Designing a minibinder against a RelE/ParE family toxin

The target is a type II toxin-antitoxin system RelE/ParE family toxin from Gammaproteobacteria.

Target sequence: MKPLAWRQAARRDVADAAVCYVDNADLRTGERFLDAVETALSYLGRHPAAGSPRYSVPLQIDGLRYWPLKGFPYLIFYVERDAHLDVWRVLHAQRDIPAWMG

Starting binder sequence: NKFKEIIKELIQLMESLLAFFNPHSGGDGDDEDDFDIIMSVLKRHLSRRLDPEEAEEIEEEMEERIERLMERLRRRRRRR

Computed backbone of the complex, before any changes:
Amino acid sequence: MKPLAWRQAARRDVADAAVCYVDNADLRTGERFLDAVETALSYLGRHPAAGSPRYSVPLQIDGLRYWPLKGFPYLIFYVERDAHLDVWRVLHAQRDIPAWMG
Amino acid sequence: NKFKEIIKELIQLMESLLAFFNPHSGGDGDDEDDFDIIMSVLKRHLSRRLDPEEAEEIEEEMEERIERLMERLRRRRRRR
């Protein structure tokens, strides 16, 4: 299972989303969001090719894949490296992905 | 009261975020980057819910609590 390396933007994305859920719902919902992210990344650490490469060519980012969170409208964007998963962004699925990545 | 509950929830969330990002970290720079990110997000959250004077008071208390939490985590890492 590959360890994770978080880009600053991805750390910020997760923190923003979690606080937003606490603010708009409650602490439990924010914690469930973090649990969903952890569960997804644990799975991707074992199965790094599971995510969709749909945005790799349009964004010109070799190896870019995404994985939808269970129970939340967010996508994890990541790249598999030799020794780790490089977590790029965690974005709301209805955002204009090219604008937010580039 | 309401302010105490908001502070309690935010501290719990911040502890969860710090553990989530750095379960193994002994690195000096990563902890401070996470602190800045988390404080930035919390300040934005508070400014949406409270007037500027209320938000500033809570931000100062949150910053102190987060610094104590970060120091506790640094001591734990040094022992291990």

All structures and outcomes here are computed predictions rather than measurements.

Does a candidate carrying E9V, F21L and D34E along with R48Y bind the target more weakly or more strongly? E9 and F21 sit in the binder's first helix, D34 and R48 in its second, and the start has no reliable placement from which to read their contacts. More weakly, by prediction. The candidate finds no dependable placement either, so contacts cannot explain the loss, and the start remains the incumbent, the best design so far.

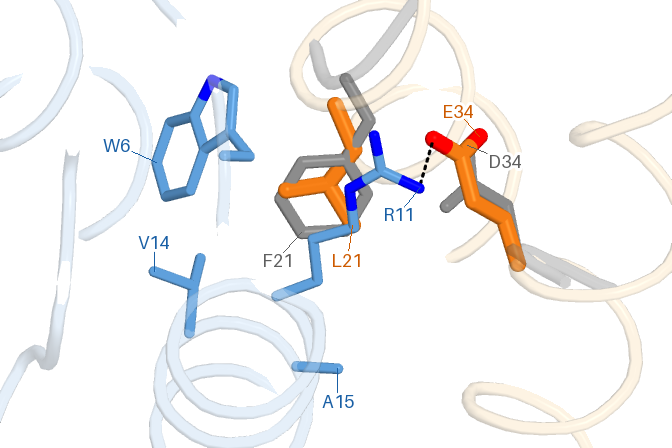
Binder mutations F21L and D34E are shown with target W6, R11, V14 and A15, with old side chains gray, new ones orange and target residues blue. Each close-up shows one of several predicted models, with close polar atoms joined by dashes; only those that persist from model to model count as bonds in the text.

Say we engineer I37G into the binder's second helix, where the isoleucine has no trustworthy contacts to inspect. Gain, loss, or no real change in binding? A predicted loss, and I37 stays. The docking remains uncertain, though glycine's tendency to loosen helices could play a part.

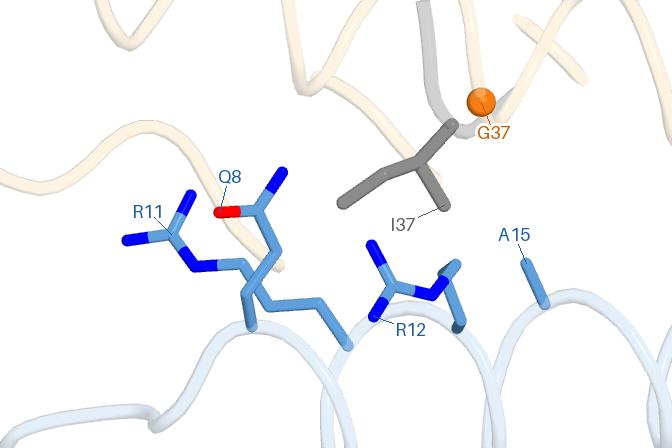
Binder mutation I37G is shown with target Q8, R11, R12 and A15.

How would binding shift if the binder, still without a settled position, took on D33H and L42F in its second helix? It is predicted to strengthen greatly, making this candidate the incumbent. A definite interface appears, in which binder H33 rests against target Q8 and hydrogen-bonds to it, while binder F42 meets target V19. Removing a negative charge and enlarging a hydrophobic side chain could each help, but their effects cannot be separated.

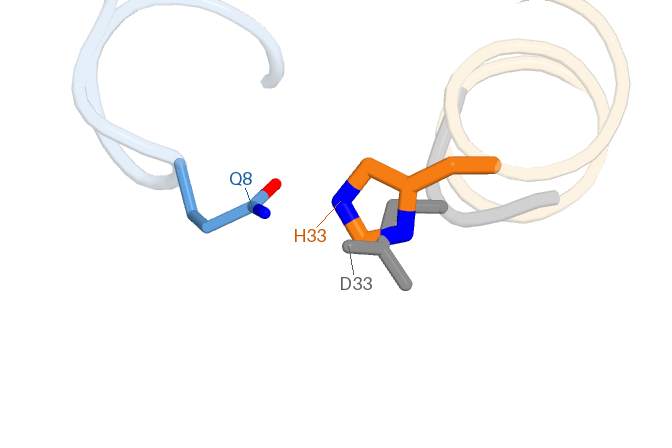
Binder mutation D33H is shown with target Q8.

Does L13Y weaken or strengthen binding, given that this leucine in the binder's first helix nestles against target A18, V19 and V22? It weakens predicted binding sharply, and the incumbent stands. The candidate no longer docks convincingly. A bulky ring with a polar hydroxyl probably fits poorly on this patch of small hydrophobic side chains.

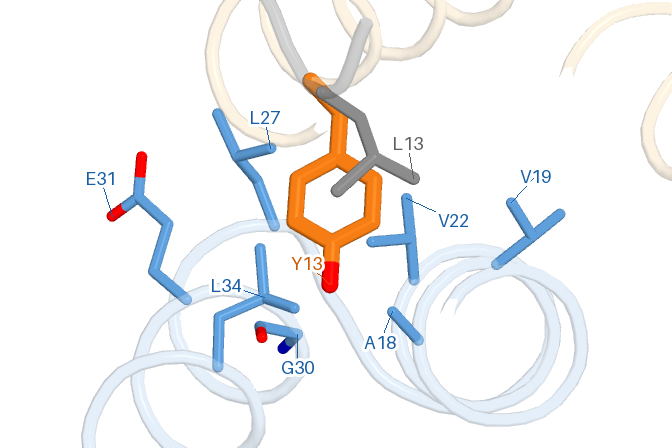
Binder mutation L13Y is shown with target A18, V19, V22, L27 and their neighbors.

Say we put D34N into the binder's second helix, where the aspartate forms a salt bridge with target R11. Gain, loss, or no real change? A computed gain, and the mutation is carried forward. The neutral asparagine holds the same arginine through a hydrogen bond. The contacts alone do not say why that is preferable, but a charge pair is evidently no guarantee of the better design.

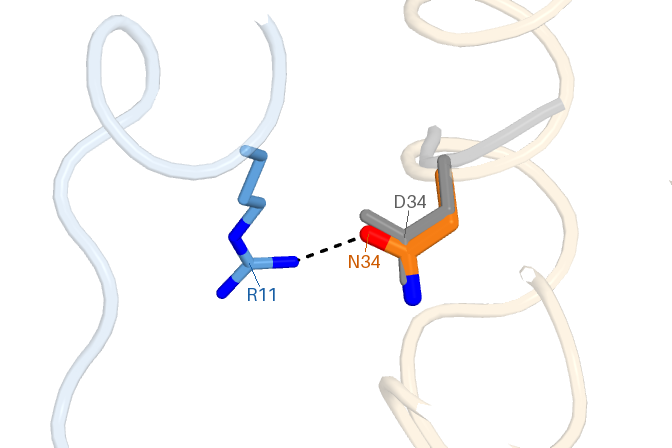
Binder mutation D34N is shown with target R11.

How would binding shift with L17I, at a first-helix leucine that lies against target A15 and L34? It is predicted to weaken greatly, so the candidate is dropped. Isoleucine keeps those partners, yet the surroundings change: binder L13 gains target L27 and binder V41 gains target V19, while binder E9 loses target V22 and binder F20 loses target V14. Branching closer to the backbone may shift how the helix sits among its present neighbors.

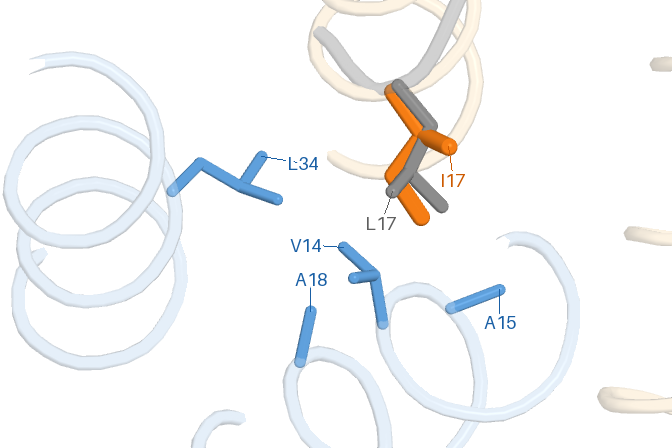
Binder mutation L17I is shown with target V14, A15, A18 and L34.

Does pairing L13S with I37A weaken or strengthen binding? Binder L13 covers target A18, V19 and V22, and binder I37 leans on target R11 and R12. Modelled binding weakens severely, and neither mutation is kept. No reliable complex emerges, plausibly because both replacements strip away hydrophobic surface, one from each helix.

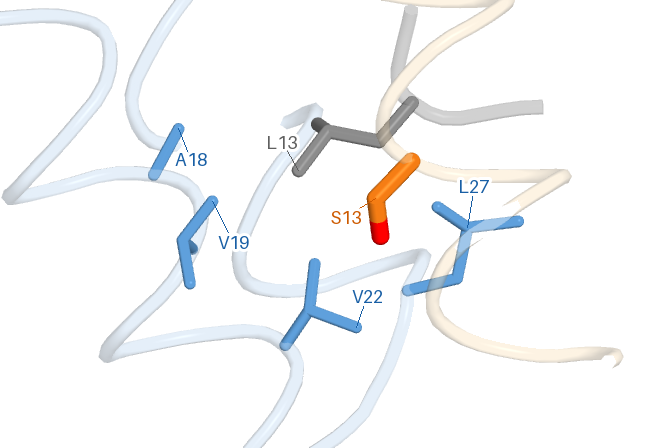
Binder mutation L13S, overlaid on the incumbent's pose, is shown with target A18, V19, V22 and L27.

Say we rework the binder's first helix with E9D, Q12M, S16N and F21I. The glutamate touches target V22, the glutamine touches target L27, the serine hydrogen-bonds to target E31, and the phenylalanine sits among target W6, R11 and V14. Gain, loss, or no real change? A large predicted loss, which leaves the incumbent in place. The binder's position becomes uncertain. Losing the aromatic ring is a reasonable suspect, although any of the mutations could contribute.

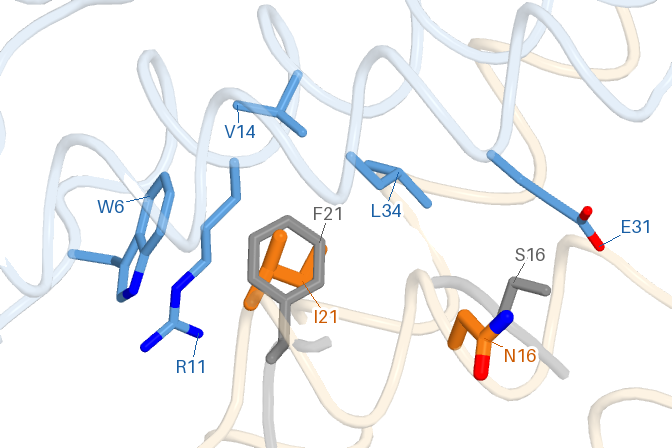
Binder mutations F21I and S16N are shown with target W6, R11, V14, E31 and L34.

How would binding shift if that helix took on S16R, L17I and F20V? The serine hydrogen-bonds to target E31, the leucine meets target A15 and L34, and the phenylalanine spreads over target W6, V14, L34, V37 and E38. It is expected to strengthen, and this candidate becomes the incumbent.

Binder R16 lies along target L34 and forms salt bridges with target D35 and E38. Binder I17 adds target A18 to the leucine's partners, and the smaller V20 retains target W6, L34 and E38. Elsewhere, binder L13 picks up target L27, and binder E9 leaves target V22. Arginine seems well suited to this acidic stretch, though the credit belongs to the set. Notice that L17I, so costly alone, is carried forward in this company, which suggests that its fit depends on its neighbors.

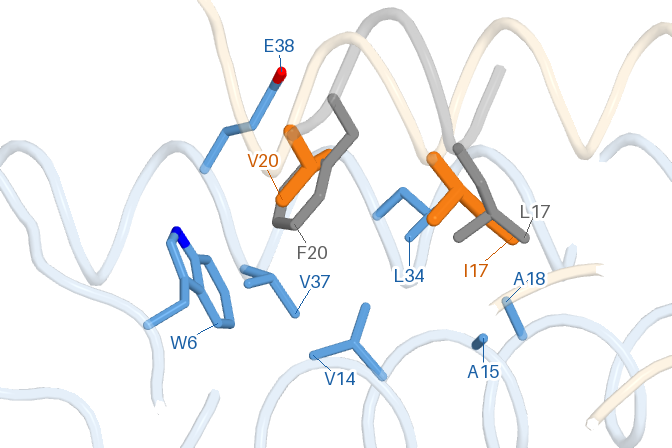
Binder mutations F20V and L17I are shown with target W6, V14, A15, A18, L34, V37 and E38.

Does the combination of L13V, N34G and H45Y weaken or strengthen binding? Binder L13 now touches target A18, V19, V22 and L27, while in the second helix N34 hydrogen-bonds to target R11 and H45 rests on target V19. It weakens predicted binding greatly and is set aside. Valine reaches only target V22, and glycine hardly grazes target R11. Tyrosine touches target V19 and D23, but binder R49 loses its contact with the latter. The shortened side chains probably give up more than the tyrosine can repay.

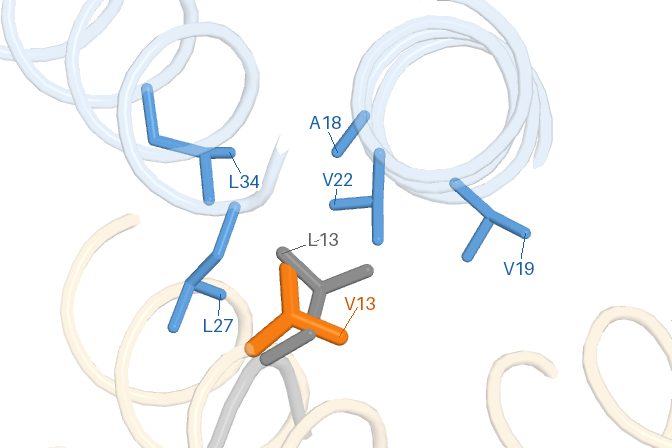
Binder mutation L13V is shown with target A18, V19, V22, L27 and L34.

Say we introduce I17F, where the binder's isoleucine fits against target A15, A18 and L34. Gain, loss, or no real change? A large computed loss, so I17 stays. The ring keeps those partners and adds target V14, but binder V20 loses target L34, and binder V41 trades target R12 for V19. The extra bulk may improve its own reach while pushing other side chains out of place.

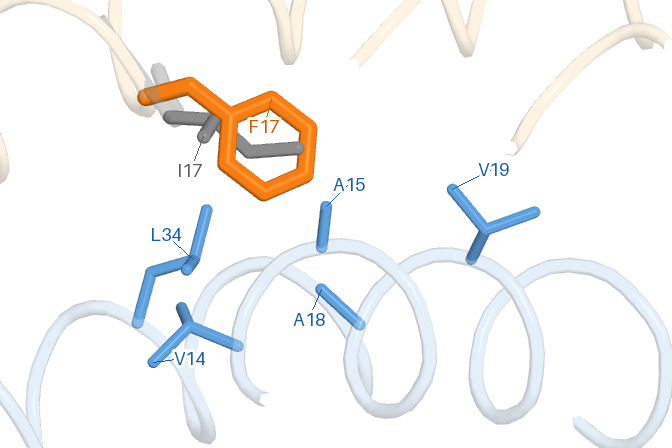
Binder mutation I17F is shown with target V14, A15, A18, V19 and L34.

How would binding shift with L13M and R48V? The binder's leucine sits on target A18, V19, V22 and L27, and its second-helix arginine has no lasting partner on the target. It is predicted to weaken greatly, and the incumbent holds. Methionine keeps target A18 and V22 but exchanges V19 and L27 for G30 and L34, while the valine finds no consistent contact. A flexible chain may fill the patch less snugly than leucine, although an indirect effect of R48V cannot be excluded.

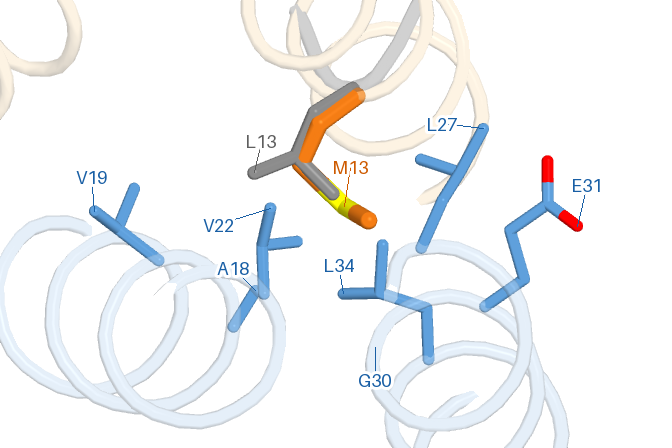
Binder mutation L13M is shown with target A18, V19, V22, L27, G30, E31 and L34.

Do Q12V, P23A, S25T and S40E together weaken or strengthen binding? Binder Q12 touches target L27, whereas P23 and S25 in the binder's loop and S40 in its second helix make no regular contact. They strengthen modelled binding, and all pass into the new incumbent.

Binder V12 stays on target L27, and binder A23 meets target E38. Binder T25 only brushes target P3, L4 and W6, as binder E40 does target R12. Binder H24 now reaches target M1, and binder R16 turns from target L34 and E38 to form a salt bridge with target E31. Removing proline may let the loop settle closer, and valine is a natural partner for leucine, but no mutation is tested alone.

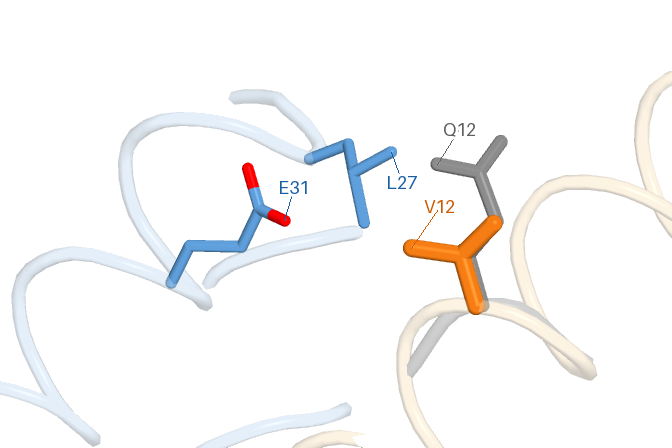
Binder mutation Q12V is shown with target L27 and E31.

Say we combine L13M with T25F, replacing the leucine on target A18, V19, V22 and L27 and the loop threonine that skims target P3, L4 and W6. Gain, loss, or no real change? A large predicted loss, and both are discarded.

Methionine keeps the leucine's partners and adds target G30, E31 and L34, while phenylalanine lands on target W6 and R11. Binder L10, V20 and D30 also gain contacts, with target V22, E38 and R11 respectively. However, binder V20 and F21 both lose target W6, and F21 also loses target V14. The new ring may displace useful packing, and methionine is again a suspect. A longer roll of contacts need not mean a better fit.

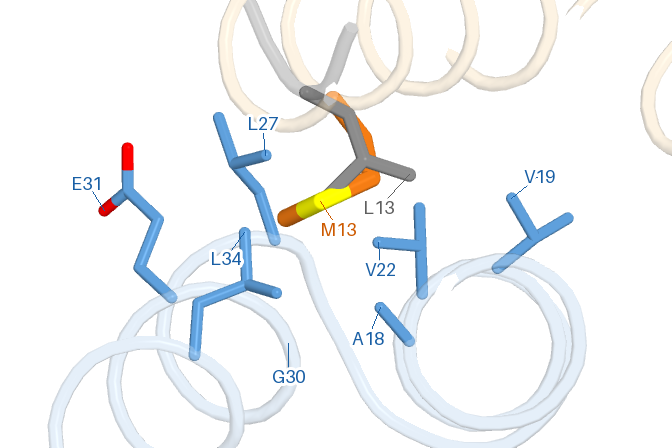
Binder mutation L13M is shown among target A18, V19, V22, L27, G30, E31 and L34.

How would binding shift if the binder took on V12R, D30G and H33E? Its V12 touches target L27, while neither D30 in the loop nor, by now, H33 holds a stable contact. It would probably not shift, according to the prediction, and the incumbent stays. Binder R12 keeps target L27 and forms a salt bridge with target E31. Binder E33 hydrogen-bonds to target Q8 and pairs with target R11, and the glycine remains unengaged. The new polar bonds may merely offset the cost of shedding water.

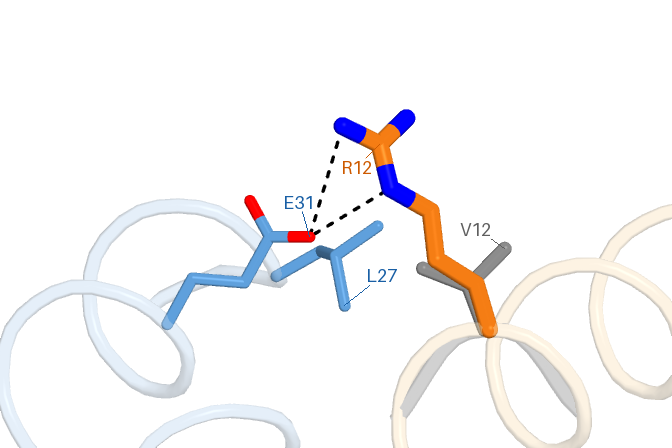
Binder mutation V12R is shown with target L27 and E31.

Does I37E weaken or strengthen binding, when this second-helix isoleucine lies against target R11 and R12? It weakens computed binding, so isoleucine is retained. Glutamate forms a salt bridge with target R11 and touches and hydrogen-bonds to target Q8, but binder I17 loses target A18. Arginines have hydrocarbon stems as well as charged tips, and covering those stems may matter more here. That reading is also compatible with the losses for candidates bearing glycine or alanine at this position.

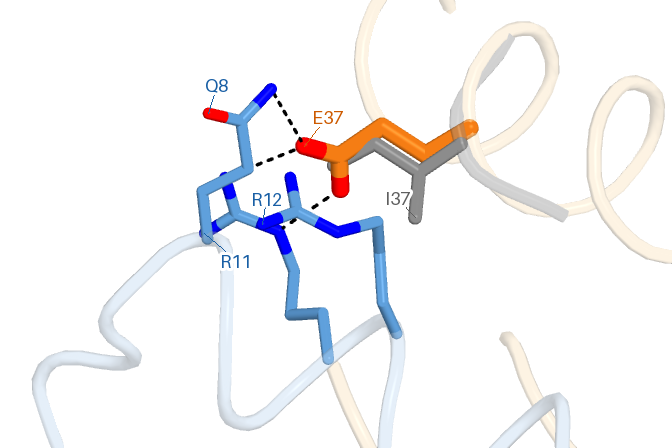
Binder mutation I37E is shown with target Q8, R11 and R12.

Say we engineer K4R into the binder's first helix, at a lysine with no persistent target contact. Gain, loss, or no real change? No real change is predicted, and K4 stays. Arginine finds no partner either, as seems reasonable for an exchange of like charges away from the interface.

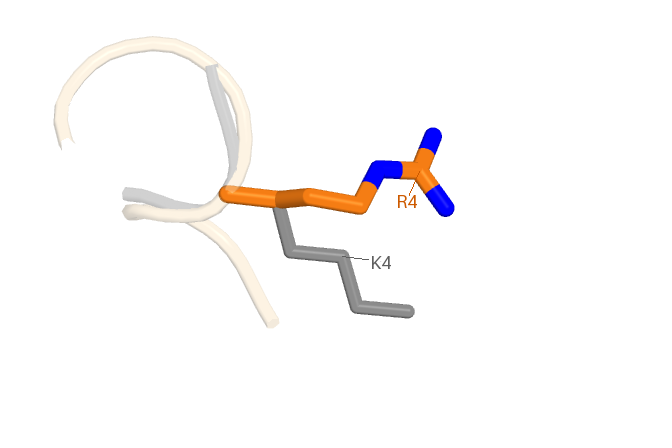
Binder mutation K4R is shown, with no target residue near enough to draw.

The best design overall carries Q12V, S16R, L17I, F20V, P23A, S25T, D33H, D34N, S40E and L42F. It has a confidently modelled interface and is predicted to bind far better than the start.

Final binder sequence: NKFKEIIKELIVLMERILAVFNAHTGGDGDDEHNFDIIMEVFKRHLSRRLDPEEAEEIEEEMEERIERLMERLRRRRRRR

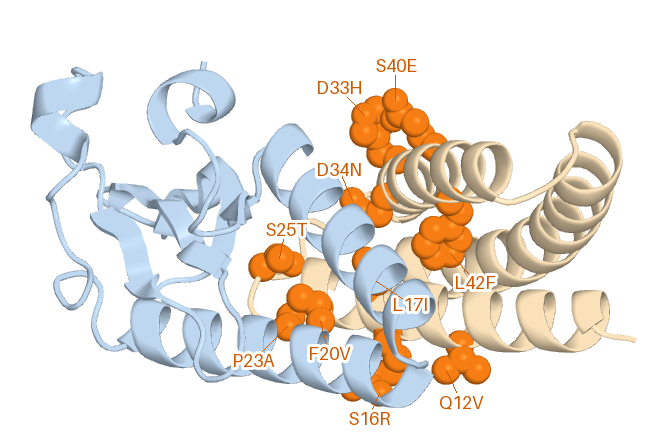
The whole final complex is shown with the target pale blue, the binder pale orange and the side chains that differ from the start as orange spheres.

So what does this target want from a binder? The predictions favor closely fitted hydrophobic side chains along the first helix: leucine at 13 on target A18, V19, V22 and L27, isoleucine at 17 on target A15, A18 and L34, and valine at 20 with phenylalanine at 21 around target W6. That isoleucine is favored only as part of a set with valine at 20 and arginine at 16, which ends up paired with target E31 and D35. In the favored loop, binder A23 touches target E38, and binder H24 makes a backbone hydrogen bond with target L4.

On the second helix, the predictions favor neutral asparagine at 34 beside target R11, isoleucine at 37 against target R11 and R12, and designs with phenylalanine at 42 on target V19. Binder V41 and R44 meet target D16, and binder H45 and R49 meet target D23, though their individual worth is untested.

They disfavor every candidate that replaces binder L13, as well as an aromatic ring at binder position 17 and a tiny or acidic residue at 37. Above all, they caution against adding bulk or salt bridges at the expense of packing that already fits.